The target is acylphosphatase from Trypanosoma.

Target sequence: MSQQGSEETRTSSSALQKKSNMIVRCHAFVRGRVQGVFYRKYAHKTAEELGLRGWVQNLPDGRVEWVAEGTRENIDSFVKWCHGGSPKARVEGVDVTTVAEGIKYSFERFEIRR

Starting minibinder sequence: QFSFEEVDSIVRASIKELLKERGIKPNAKERTEYYDKREEITEALKNLSDKDEIRKETEKLLFGQ

Predicted structure:
Amino acid sequence: MSQQGSEETRTSSSALQKKSNMIVRCHAFVRGRVQGVFYRKYAHKTAEELGLRGWVQNLPDGRVEWVAEGTRENIDSFVKWCHGGSPKARVEGVDVTTVAEGIKYSFERFEIRR
Amino acid sequence: QFSFEEVDSIVRASIKELLKERGIKPNAKERTEYYDKREEITEALKNLSDKDEIRKETEKLLFGQ
């Protein structure tokens, strides 16, 4: 199999698990009526339910910024949730700026930053 | 008993009234700070069950009285 190189031999079985269990880090900004509506609280709850690690914060320009680490599938679910947001939020857009794949977790939990 | 959302609604109305009474018209940065304070105030008062108490405590927390 083409996956049997020395580095790939060390990780061949792990490469298949790695793809299914691969951790990605996603960095994004949320635009709209997203501050003062508990967006961060609901984002925190949703991220915990998805097993994500990272943080979410309000920016002085009116946006919400977040970083989330987890499986691709759970990150995609979180991004989908972000387009709806909290009950009183009115999300105008979610701007994903970077996605890093094959990373190690940098955070122990998902936190709301001031 | 009030739900979390009912407490939030009372806090929101209280802050709006308090800012209007004091003639405070926050700029964009100050609005972000008031949005943060509003969420913090609701969390601090979420277990109160009296509307007038929530309004009074909101004023104390908002203006440091």

All structures and effects on binding described here are computational predictions rather than measurements.

The first design carries A28M and Y35E, and the predicted verdict is detrimental. In the starting binder, which serves as the reference, both positions lie in helix 2: A28 grazes target P60, and the Y35 ring rests against target Q35 and G36. The variant has no reliable binding mode, and neither mutation can be blamed individually.

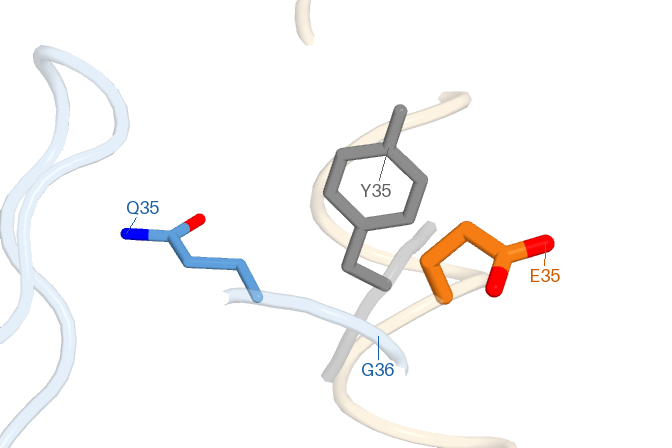
Y35E beside target Q35 and G36, with the old side chain in gray, the new one in orange and target residues in blue. Each close-up shows one of several predicted models, with close polar atoms joined by dashes; the discussion ignores those that don't recur across predictions.

The complex formed with the binder bearing F4Y is predicted to be looser than the reference complex. F4, in helix 1, lies against target F38, whereas the variant cannot be placed with confidence. The added hydroxyl may be poorly accommodated in this nonpolar contact.

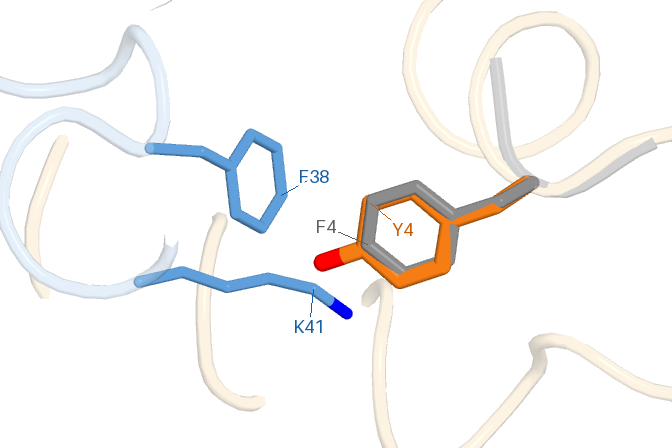
F4Y near target F38 and K41, with the variant overlaid on the reference pose.

For target binding, the combination of F4L, A28Q and Y35N is predicted to be detrimental. It removes the aromatic rings facing target F38, Q35 and G36 and lengthens the side chain near target P60. No dependable pose emerges to show which change matters.

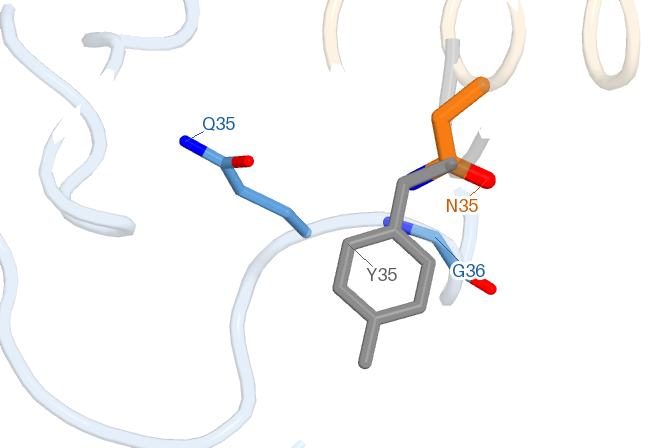
Y35N beside target Q35 and G36.

F4A, D36E and R38N together give a much worse predicted binder. In the reference, D36 of helix 2 forms a salt bridge with target R40 and a hydrogen bond to N58, while binder R38 bonds to the target backbone at G36. Changing their reach while removing the F4 ring could disturb several anchors at once, although the variant's placement is uncertain.

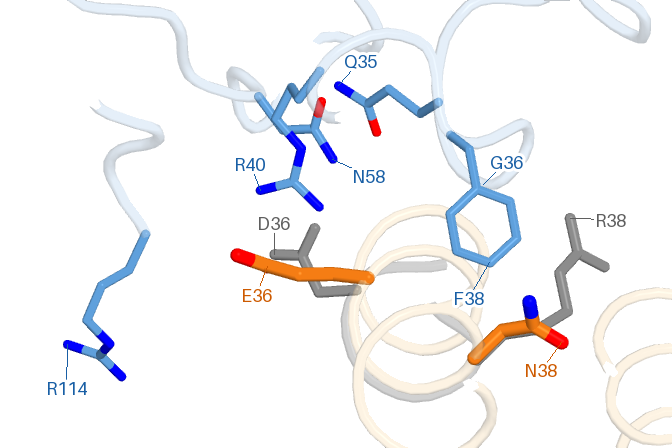
D36E and R38N near target G36, R40 and N58, with the variant overlaid on the reference pose.

Introducing E5I, R12K and E43L lowers the predicted affinity. In helix 1, E5 has no stable contact, and R12 hydrogen-bonds to the target G36 backbone despite sitting near the positive R33 and K88. Binder E43, in helix 2, pairs with target K41. Leucine cannot form that salt bridge, a plausible cost, but no credible complex is available to confirm it.

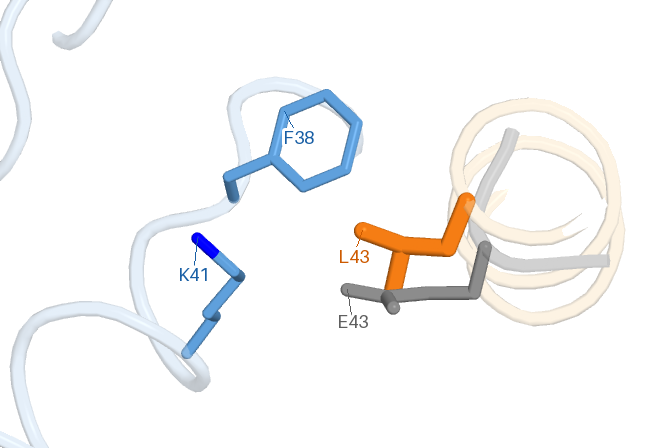
E43L near target F38 and K41.

Modeling suggests that, with D8Q, K29E and R38L, the binder loses much of its affinity. Reference D8 touches target F38 and pairs with K88, while binder K29 only brushes target P60. The mutations remove the charge at position 8, reverse it at 29 and leave a side chain at 38 that cannot hydrogen-bond to target G36. The binding mode is unresolved.

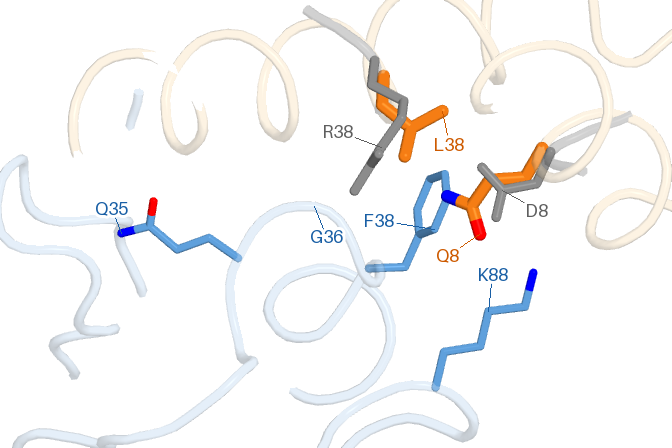
D8Q and R38L near target G36, F38 and K88, with the variant overlaid on the reference pose.

The next design carries E5M, A28Q and R38Q, and the predicted verdict is strongly beneficial. Binder M5 now lies against target K88, Q28 contacts target D61 and hydrogen-bonds to its backbone, and Q38 preserves the bond to the target G36 backbone. Binder K29 and T32 also settle against target P60 and Q35, respectively. Glutamine at 38 may help by keeping a donor while shedding positive charge near a basic surface, but the credit cannot be divided. This design becomes the reference.

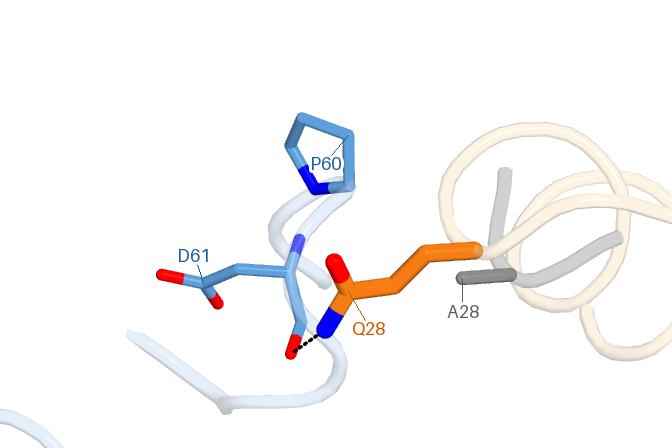
A28Q beside target P60 and D61.

With Y35N alone, the complex is predicted to be looser than with the new reference. Asparagine still touches target Q35 and G36, but binder Q28 loses its hydrogen bond to the target D61 backbone. In this background, the smaller side chain may support helix 2 less well.

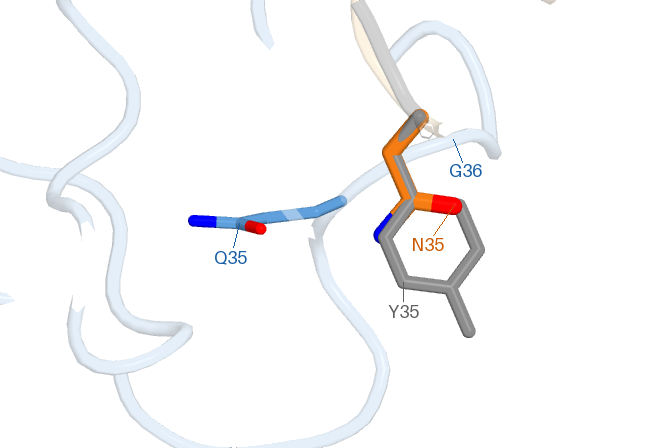
Y35N next to target Q35 and G36.

As far as binding goes, Y35E is predicted to be strongly detrimental. The tyrosine's contacts with target Q35 and G36 give way to an uncertain pose. Since neutral asparagine costs less, a negative charge probably suits this spot poorly.

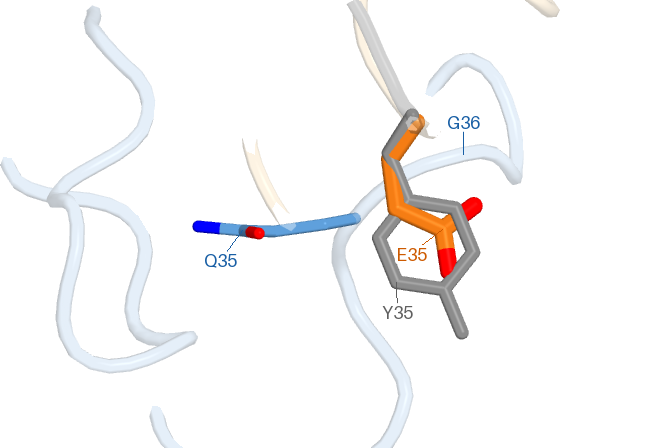
Y35E next to target Q35 and G36.

D8N with Y35N yields a better predicted binder. Binder D8, by now without its salt bridge, only touches target F38; N8 keeps that contact and hydrogen-bonds to the target G36 backbone, while binder R12 loses its own bond there. Binder N35 adds a hydrogen bond to target Q35, T32 gains one to the target P60 backbone, and E43 now touches target F38. Because Y35N alone is unfavorable, D8N accounts for the turnaround, probably because an amide can donate to a backbone carbonyl and aspartate cannot. Both mutations enter the reference.

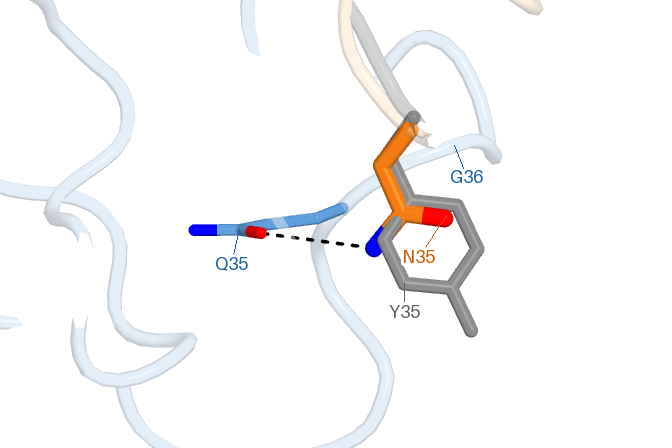
Y35N against target Q35 and G36.

Introducing S9D into helix 1 raises the predicted affinity. The serine has no lasting contact, whereas aspartate forms a salt bridge with target K88, the likely source of the gain. At target P60, a backbone-to-backbone hydrogen bond from binder K29 replaces the bond from T32. S9D is carried forward.

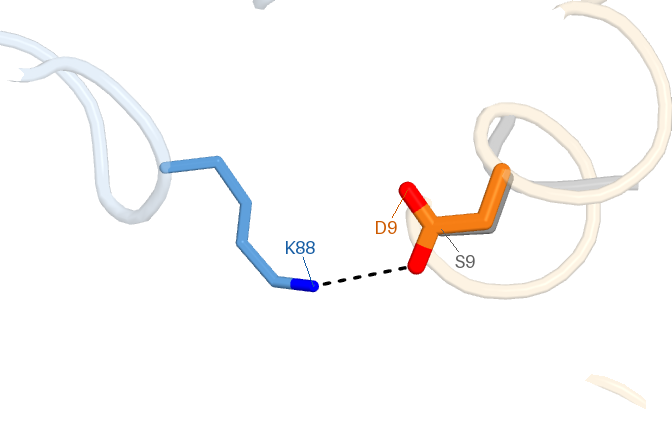
S9D beside target K88.

Modeling suggests that, with F4L, E6D and N27T, the binder retains about the same affinity. L4 keeps the contact with target F38 and also reaches K41, so an aromatic ring appears dispensable here. Binder positions 6 and 27 make no steady contact before or after. Binder M5 gains a contact with target V37, while K29 loses its backbone bond to target P60. The reference is unchanged.

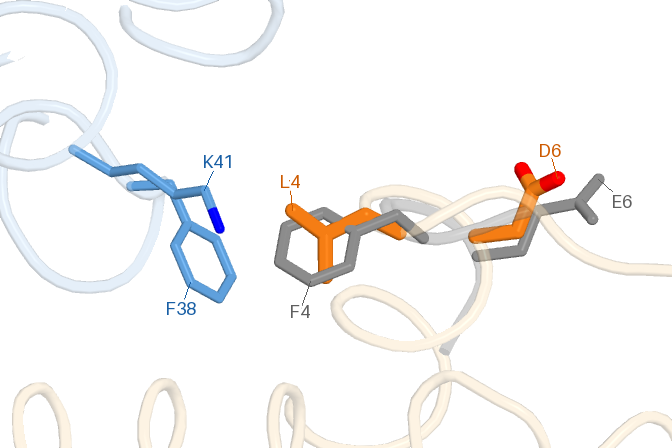
F4L and E6D, with target F38 and K41.

For the design carrying F2L, A13S and N27T, the predicted verdict is inconsequential. Binder positions 2 and 27 lie in loops and 13 in helix 1, and none engages the target persistently with either side chain. These mutations are not retained.

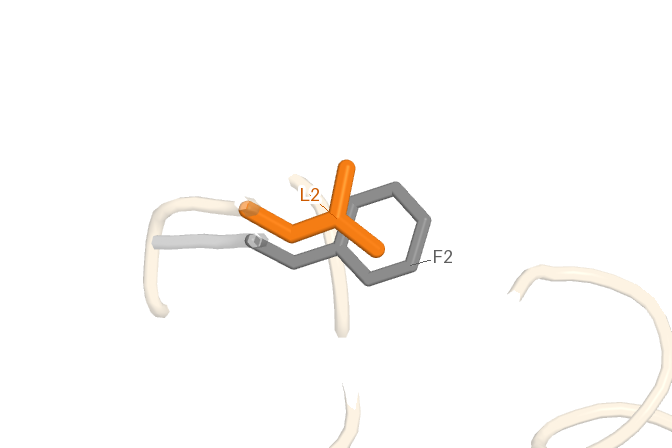
F2L, with no target residue close enough to be drawn.

The complex with the binder bearing F4Y and E43I is predicted to be far looser. Y4 touches target F38 and K41, and I43 still touches F38, but the salt bridge from position 43 to target K41 is gone. Binder Q28 regains its bond to the target D61 backbone, evidently without compensating. The lost charge pair is a likely contributor, although F4Y is also unfavorable alone in the starting binder.

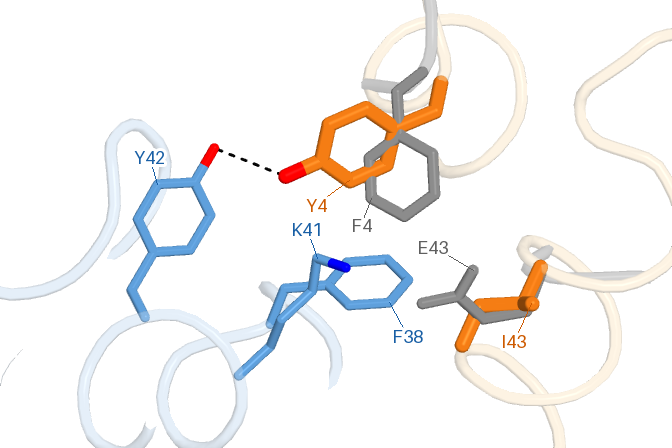
F4Y and E43I near target F38, K41 and Y42.

In terms of binding, F4L, Q28E and E43A together are predicted to be strongly detrimental. The binder adopts a different pose, with L4 against target V96 through V99 and neither E28 nor A43 in steady contact. Since F4L is tolerated in an earlier design, suspicion falls on losing the salt bridge to target K41 and placing an acid near target D61.

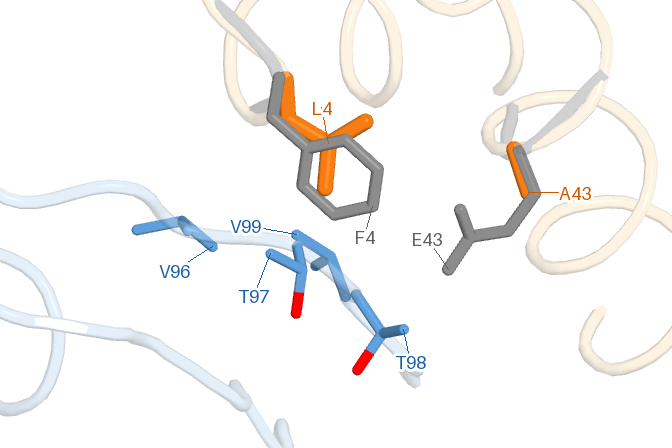
F4L and E43A, with target V96 through V99 and the reference binder overlaid on the new pose.

T32Q gives a worse predicted binder. In helix 2, T32 hydrogen-bonds to target Q35 and the L59 backbone while nestling against Q35 and P60. Glutamine touches target N58, L59 and P60 but makes neither bond. Binder K29 also loses its backbone bond to target P60, and N35 its contact with target G36. Added contacts from binder M5 and Q28 do not make up for this, suggesting that the short hydroxyl side chain fits more precisely.

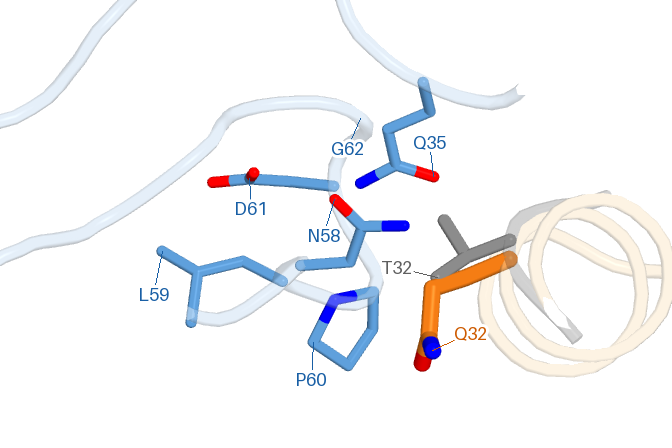
T32Q among target Q35, N58, L59 and P60.

Introducing M5E, N8E and D9K sharply lowers the predicted affinity. In the reference, M5 and D9 engage target K88, and N8 bonds to the target G36 backbone. No trustworthy pose remains. Losing the amide donor and facing K88 with another lysine are plausible, unseparated causes.

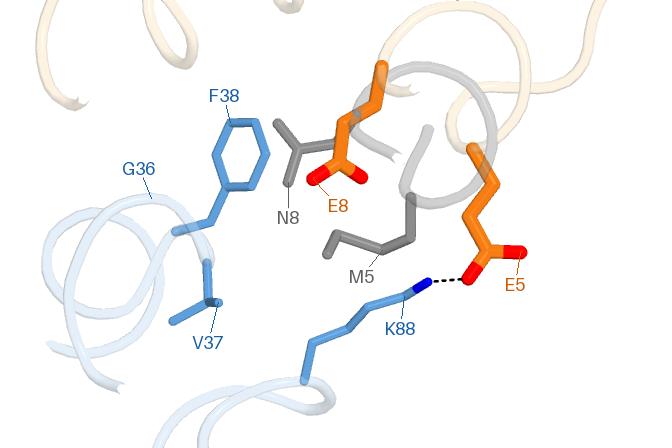
N8E and M5E near target G36, V37, F38 and K88.

The best design overall is the reference established with S9D. It carries E5M, D8N, S9D, A28Q, Y35N and R38Q, and is predicted to bind far better than the starting binder, with a confidently modeled interface.

Final sequence: QFSFMEVNDIVRASIKELLKERGIKPNQKERTEYNDKQEEITEALKNLSDKDEIRKETEKLLFGQ

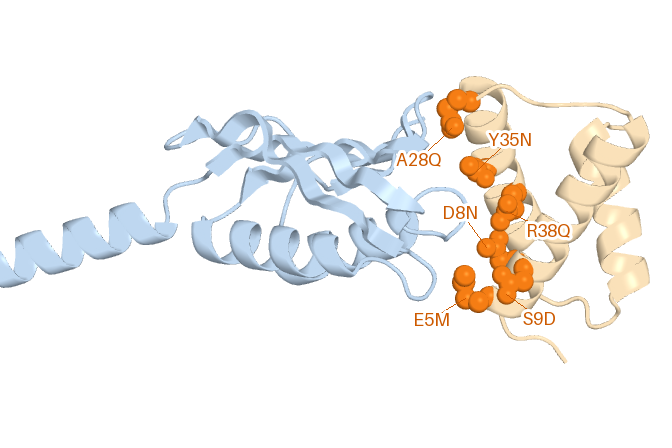
The final complex, with the target in pale blue, the binder in pale orange and side chains that differ from the start as orange spheres.

The predictions favor a binder that hydrogen-bonds to the target's Q35–F38 loop and offers acids to the surrounding basic residues. Binder N8, N35 and Q38 supply neutral amides to that loop, although N35 is favorable only alongside N8. Binder E39, never varied, bonds to the backbone of target G36 through F38. The acids at binder positions 9, 36, 39 and 43 pair with target K88, R40, R40 and K41, respectively. Target F38 is covered by binder T42 and its neighbors, and by phenylalanine or leucine at position 4, while binder M5 lies along target K88. Near target L59 through D61, the favored arrangement is binder Q28, K29 and a compact T32.

The predictions disfavor tyrosine at binder position 4, glutamine at 32 and glutamate at 35. On the weaker evidence of combined mutations, they also argue against removing the acid at 43, placing lysine at 9 or putting glutamate at 8 or 28.